Designing a nanobody against an OsmC family protein

The target is an OsmC family protein from Gammaproteobacteria. Its site is a mostly helical surface where charged and polar side chains surround a small hydrophobic patch.

Target sequence: MPHKKIEVSTKMSEGWKVTAQVREHSLVIDQPSGGNEGANPLETFVFSLAGCISTIAKMVAREQKIELKGIEVDISADINTDGLIGKQSDDPVGFKSIDIKANIDAPLTDEEKQAFLDLVCHRCPIHENLLRPTVVTHSA

Starting nanobody: QVQLQESGGGLVQAGGSLRLSCAASGNTFSRLSMGWYRQAPGKEREFVAAITDRGYTLYADSVKGRFTISRDNAKNTVYLQMNSLKPEDTAVYYCASFNTGYWGQGTQVTVSS

Predicted starting complex, target first:
């Protein structure tokens, strides 16, 4: 019962726009220099991380009986795109670092907000996936 | 498969003190966020205190100022120092790991008036 499969399918034809239908929701990824009809893949990745943190924050607050009035999550991530475009680089192809800042509106001290955020990030599946290898396969 | 074992519970007079210990198995303890929960008869389990892997602490309002959570990574142990105990603190106290969802067996704390 707690086992769950997450599935997403996308389509791309002409241009850079990538679309998906996830249940009844439409999602769009695009490029600023293209149609600019959605965030790019890297931006969408960090959006999902911020979204996960926000969702888990609500869950943890309920468990700990903390009145969470709101949460805002700012993520900045460093990447050298040389590897992405096929140039030689000593940097990884992926993100070099990810910094997460949260503005937590709750009756907590600054130190308690740090503790709360640490607990939230430890429960966040997307955050946890960044910290350890996951088995990934691909085929055509 | 983290195993958690609480100790240090017992009977104590109101106003007294107790120190609970939680020994954890495994070599990843320093990367775990640890906490204490409690459950009185007929009541829901409630959060008491947490200490994260970075050392930040969080307390329930009902125990703030009276209880102190700490950790000793060399001994794979988390502690709960309980001062100024009240009859309302009577409960089974459970140690838990936030990263793995494992819980200890619990230790009884009884505070008499």
């Amino acid at each position: 019962m707690p086992h769950k499969k997450i599935e997403v399918s996308t389509k791309m034809s002409e241009g850079w726009k990538v679309t998906a239908q996830v249940r009844e929701h439409s999602l769009v990824i695009d490029q600023p220099s293209g149609g600019n009809e959605g965030a790019n893949p890297l931006e969408t990745f960090v959006f999902s991380l911020a979204g996960c943190i926000s969702t888990i924050a609500k869950m943890v607050a309920r468990e700990q009986k903390i009145e969470l009035k709101g949460i805002e999550v700012d993520i900045s991530a460093d990447i050298n795109t040389d590897g992405l475009i096929g140039k030689q680089s000593d940097d990884p192809v992926g993100f070099k670092s990810i910094d997460i800042k949260a503005n937590i509106d709750a009756p907590l001290t600054d130190e308690e907000k740090q503790a709360f955020l640490d607990l939230v990030c430890h429960r966040c599946p997307i955050h946890e996936n960044l910290l350890r290898p996951t088995v990934v396969t691909h085929s055509a | 498969q983290v195993q958690l074992q609480e100790s240090g519970g017992g009977l104590v007079q109101a106003g007294g003190s107790l120190r609970l210990s939680c020994a954890a198995s495994g070599n990843t303890f320093s990367r775990l966020s640890m906490g204490w929960y409690r459950q009185a008869p007929g009541k829901e389990r409630e959060f008491v205190a947490a200490i994260t892997d970075r050392g930040y602490t969080l307390y329930a309002d009902s125990v703030k100022g009276r209880f102190t959570i700490s950790r000793d990574n060399a001994k794979n142990t988390v502690y709960l120092q309980m001062n100024s105990l009240k009859p309302e603190d009577t409960a089974v106290y459970y140690c838990a790991s936030f990263n793995t969802g494992y819980w200890g067996q619990g230790t009884q704390v009884t505070v008499s008036s």

All structures and outcomes here come from model predictions, and none from experiment. Numbering is sequential along each chain, with no antibody scheme applied.

At the start, the binder's A50 and F98 rest against target L119, its T52 and R54 make polar contacts with target D118, and its S33, D53 and N99 hydrogen-bond to target H122. Each mutant is compared with its parent sequence, the best design up to that point. Substitutions are always in the binder.

What happens with A50→L/L58→R/Y59→R in CDR2? The mutant ranks far worse and cannot be placed reliably on the target. In the parent sequence, A50 lies against target L119 and L58 against target E112, while Y59 has no lasting contact. Larger side chains may crowd the helix, but no single substitution can be blamed.

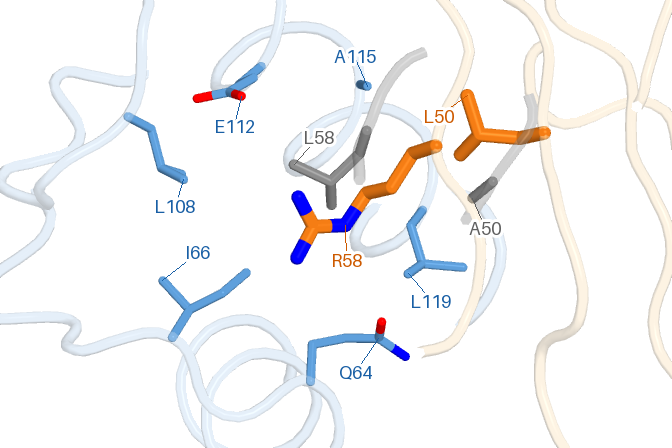
L58→R and A50→L near target E112, A115 and L119, with old side chains in gray, new ones in orange and target residues in blue. The close-ups each come from a single predicted structure, whose polar contacts are dashed; only those that persist from model to model count as bonds in the text.

How does T52→A/D53→Q/Y56→N fare? It is predicted to be very damaging, and no dependable complex emerges. Alanine lacks the hydroxyl that T52 offers target D118, glutamine alters a partner of target H122, and asparagine removes the ring lying over target Q114 and A115. Any of these could loosen CDR2.

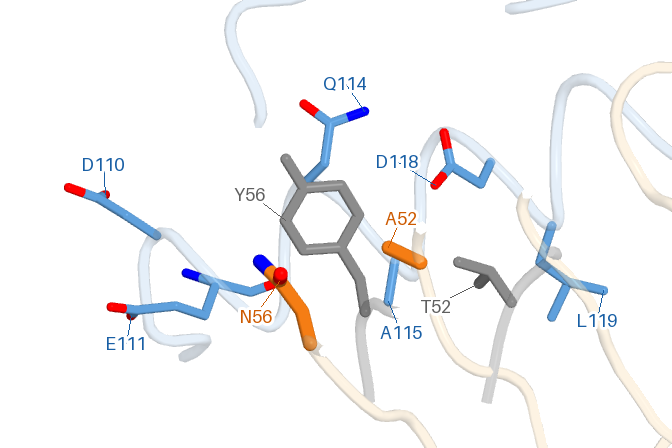
Y56→N and T52→A near target Q114, A115, D118 and L119.

What does T28→D/T57→R do? Predicted binding is stronger, and this becomes the parent sequence. T57 only grazes target E111, E112 and A115, whereas R57 makes a backbone hydrogen bond with E111. Its positive charge may also suit this acidic stretch. Position 28 in CDR1 has no steady contact before or after, though an indirect contribution is possible.

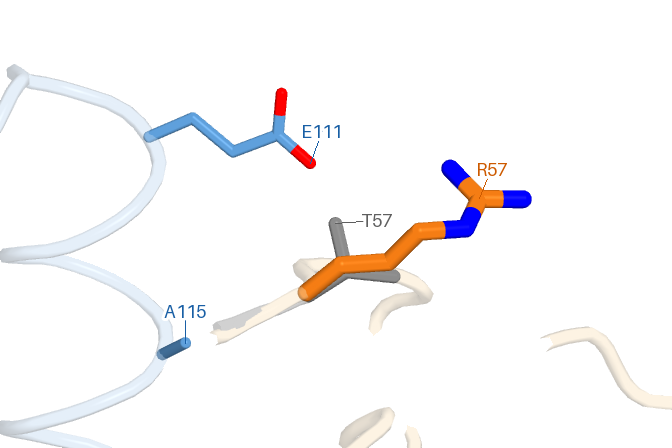
T57→R beside target E111 and A115.

What about T52→S/Y56→R? The pair ranks much worse, leaving the binding mode uncertain. Serine keeps a hydroxyl but drops the methyl group of T52, a residue that sits against target A115, D118 and L119. Arginine replaces a ring covering target E111, Q114 and A115. Changing both may leave the loop poorly supported in this parent sequence.

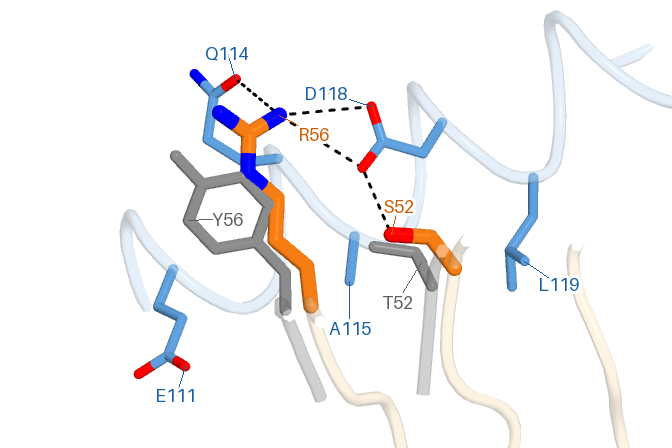
Y56→R and T52→S near target Q114, A115 and D118.

How does D53→R/R57→Y compare? Predicted binding is weaker. R53 removes a negative charge close to target D118, but merely leans on target H122 where D53 forms a hydrogen bond. Y57 loses the backbone bond with target E111. Binder R54 gains packing against D118, yet the lost hydrogen bonds may matter more.

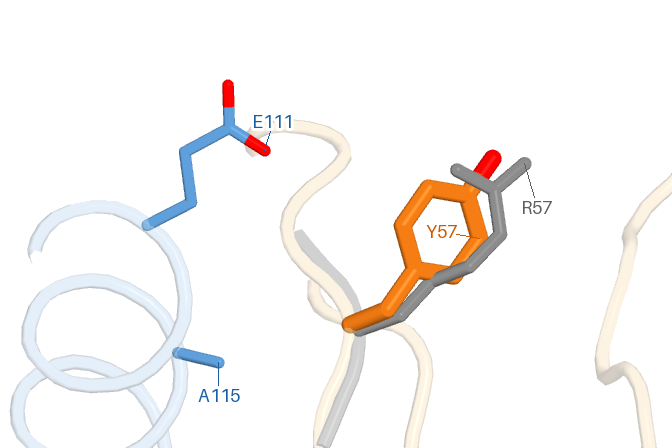
R57→Y beside target E111 and A115.

Where does Y56→F/R57→T/F98→L land? It ranks worse. F56 retains the tyrosine's contacts with target E111, Q114 and A115, and L98 in CDR3 still meets target L119. The evident loss is the backbone bond from R57 to E111. That fits a useful role for R57, although the other substitutions may share the cost.

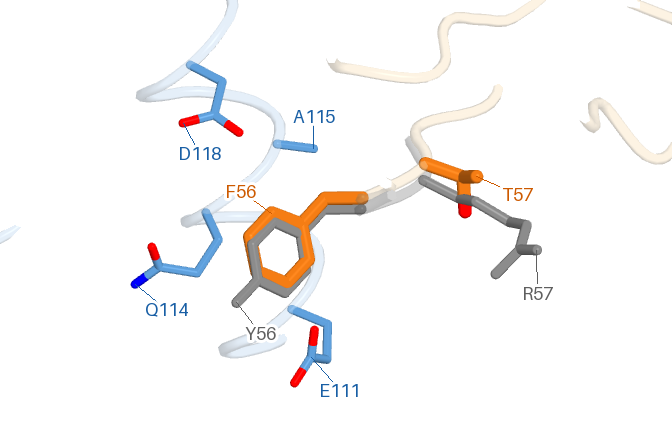
Y56→F and R57→T near target E111, Q114 and A115.

What follows from Y56→R/F98→Y? The combination is predicted to be damaging. R56 forms a salt bridge with target D118, and Y98 a hydrogen bond with target Q64. However, position 56 leaves target E111, and the hydrogen bonds from binder R54 to target Q114 and binder R57 to E111 disappear. New polar contacts can come at their neighbors' expense.

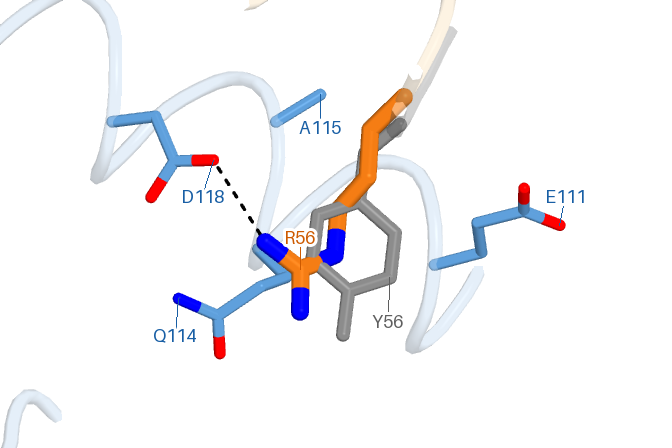
Y56→R among target E111, Q114, A115 and D118.

What is the effect of R54→A/L58→I? Predicted binding is far weaker, with no convincing placement. Alanine can supply neither the salt bridge of R54 with target D118 nor its hydrogen bond with target Q114. That is a plausible cause, but isoleucine also reshapes the side chain lying against target E112.

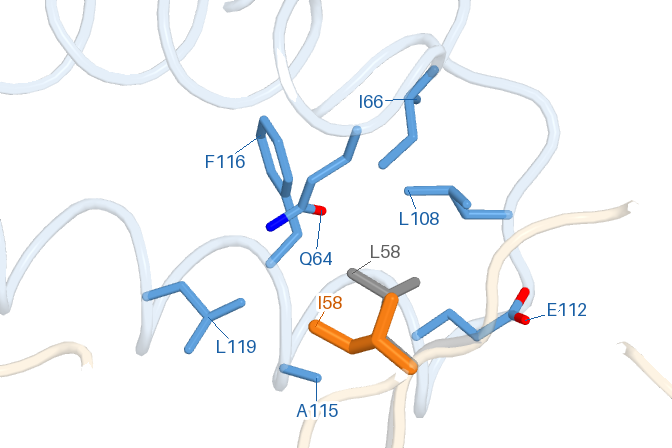
L58→I, overlaid on the parent sequence's pose, near target E112, F116 and L119.

How does S33→G/T52→S/F98→Y turn out? It is predicted to be advantageous, and all three substitutions carry forward. Y98 stays on target L119, reaches target R123 and hydrogen-bonds to target Q64. S52 preserves the bond to target D118. G33 in CDR1 gives up its bond to target H122, while binder D53 gains packing and a backbone bond there, perhaps because smaller neighbors let it settle closer. The hydrogen bonds from binder R54 to target Q114 and binder R57 to target E111 are lost, so neither appears essential.

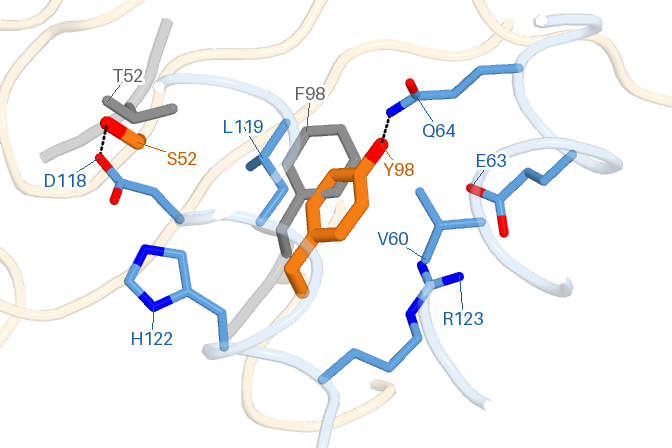
F98→Y and T52→S near target Q64, D118, L119 and R123.

And S52→G/D53→E? This mutant ranks far worse, and its position on the target is unresolved. Glycine removes the hydroxyl facing target D118 and makes the loop more flexible. Glutamate keeps the charge of D53 but adds length, which may spoil the fit against target H122.

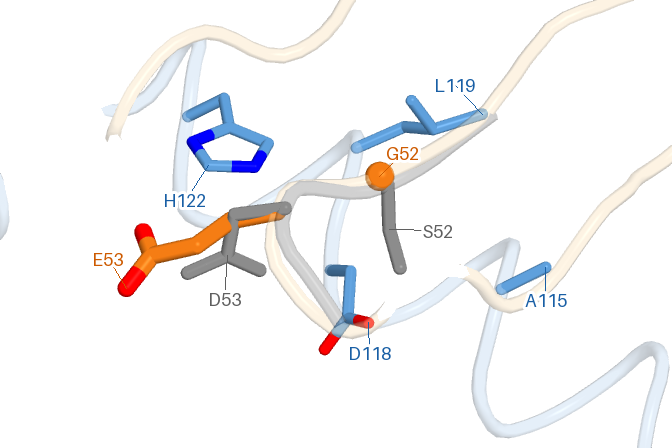
D53→E and S52→G near target D118 and H122.

What comes of Y56→H/Y98→V? It is predicted to be severely damaging, and no trustworthy pose results. Valine is too short to reproduce the reach of Y98 across target Q64, L119 and R123. Histidine offers target E111, Q114 and A115 a smaller, more polar ring. Both may reduce the surface covered.

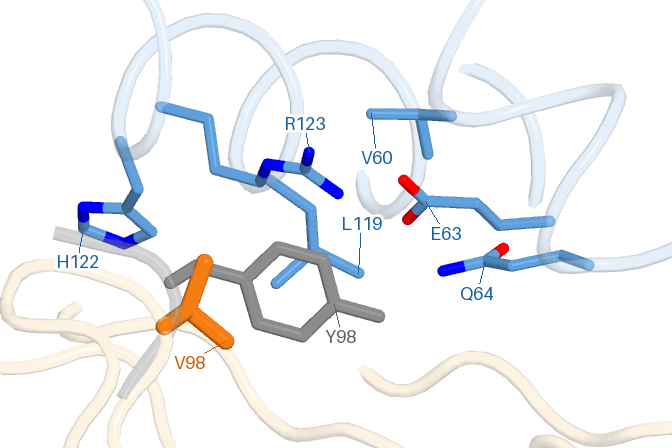
Y98→V near target Q64, L119 and R123.

How does I51→F/Y98→F perform? Predicted binding is much weaker, without a reliable complex. F98 lacks the hydroxyl for bonding to target Q64, though earlier parent sequences manage with phenylalanine. I51 only brushes target L119, so a bulky ring there might instead disturb the support beneath CDR2. The contacts cannot separate these explanations.

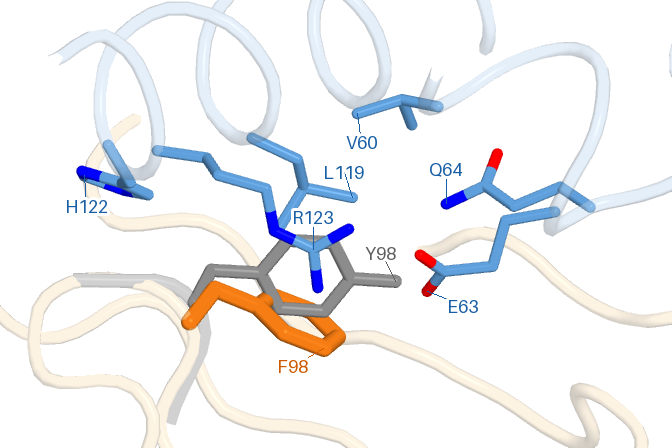
Y98→F, overlaid on the parent sequence's pose, near target Q64, L119 and R123.

What does R31→T/L58→I bring? It ranks far worse. Position 31 in CDR1 stays at the fringe of target H122, and I58 touches target L108 and A115 as well as E112. Elsewhere, binder A50 loses target L119 and binder D53 loses its backbone bond with H122. Isoleucine branches nearer the backbone and may shift the binder off these central contacts, though its effect is not isolated.

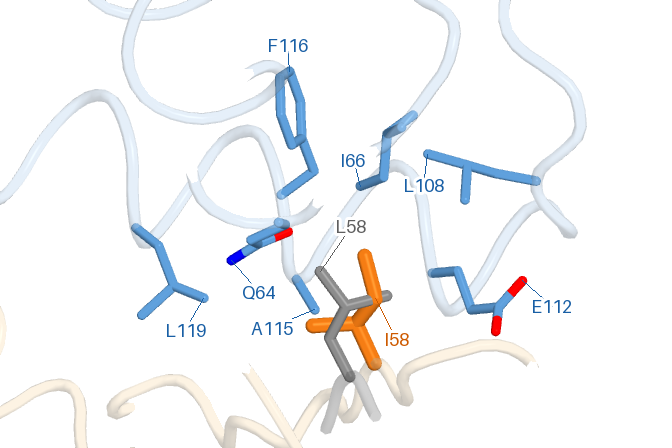
L58→I near target L108, E112, A115 and L119.

Where does G33→Y/Y98→W stand? Predicted binding is far weaker, and the mutant finds no settled place on the target. G33 only skims target H122, so a tyrosine there may crowd the binder residues gathered around that histidine. Tryptophan is bulkier than Y98 and lacks the hydroxyl for target Q64. Either could upset the fit.

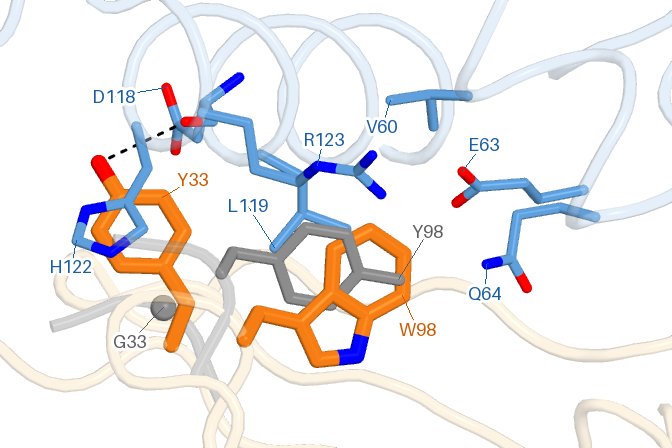
Y98→W and G33→Y near target Q64, L119, H122 and R123.

What happens with Y56→R alone? It ranks better and joins the parent sequence. R56 gives up target E111, remains against target Q114 and A115, and adds a salt bridge with target D118. Binder L58 now reaches target L119 and binder Y98 gains a backbone bond with target R123, while binder R54 no longer rests on Q114. The same substitution appears in two earlier mutants that rank worse, so its benefit seems to depend on the surroundings, here G33, S52 and Y98 together.

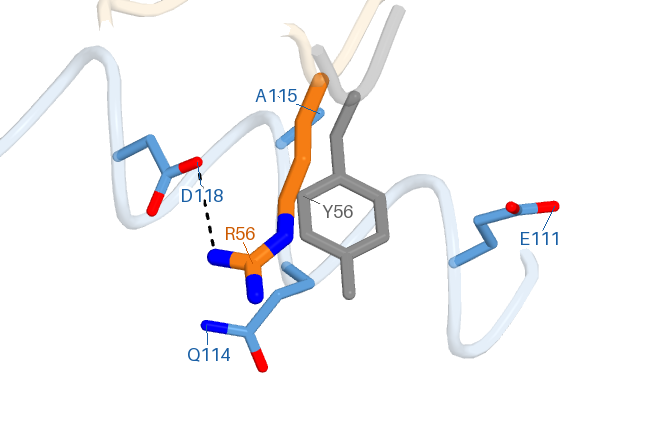
Y56→R among target E111, Q114, A115 and D118.

How does G33→S/Y98→L fare? It is predicted to be highly damaging, with no reliable arrangement on the target. Serine restores the starting residue beside target H122, where it may no longer fit. Leucine cannot make the tyrosine's side-chain bond to target Q64 and may fall short of target R123. Their separate effects are unknown.

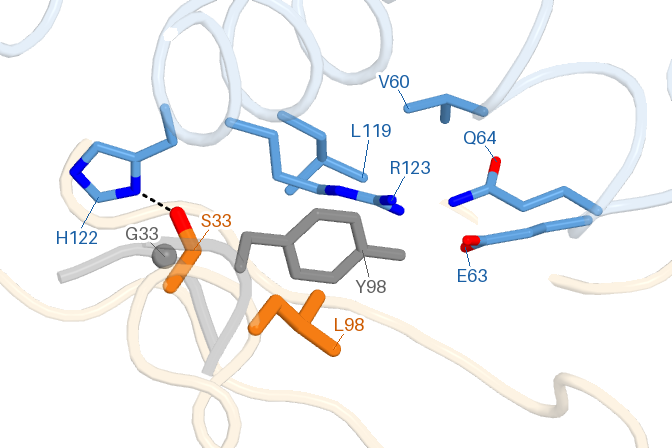
Y98→L and G33→S near target Q64, L119, H122 and R123.

The best design carries T28→D/S33→G/T52→S/Y56→R/T57→R/F98→Y. It ranks far better than the start, and its interface is predicted with confidence.

Final nanobody: QVQLQESGGGLVQAGGSLRLSCAASGNDFSRLGMGWYRQAPGKEREFVAAISDRGRRLYADSVKGRFTISRDNAKNTVYLQMNSLKPEDTAVYYCASYNTGYWGQGTQVTVSS

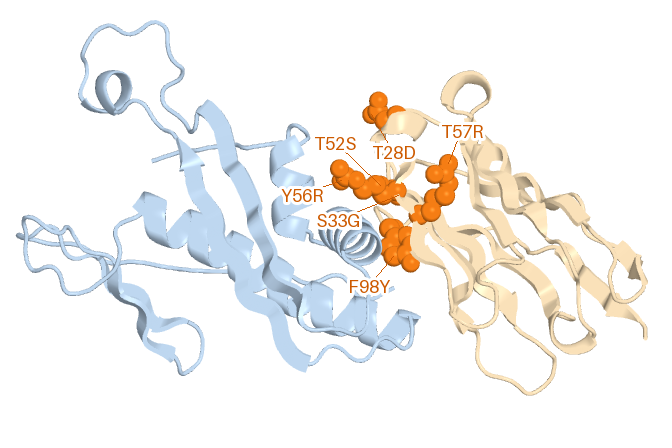
The whole final complex, with the target in pale blue, the binder in pale orange and the side chains that differ from the start as orange spheres.

What does this target want from a binder? The predictions favor surrounding target D118 with a small hydroxyl side chain at binder position 52 and arginines at 54 and 56, the latter in the company of G33, S52 and Y98. Binder D53 and N99 supply hydrogen bonds to target H122. Binder A50, L58 and Y98 cover target L119, with the tyrosine also reaching target Q64 and R123. From the framework, Y37, F47 and K64 meet target E63, Q64 and E112 respectively.

The predictions argue against added bulk at binder positions 33, 50 and 51, longer side chains at 53, losing the hydroxyl at 52 or the arginines at 54 and 57, and replacing L58 or Y98. These cautions all come from combined substitutions, so each is an inference about its position.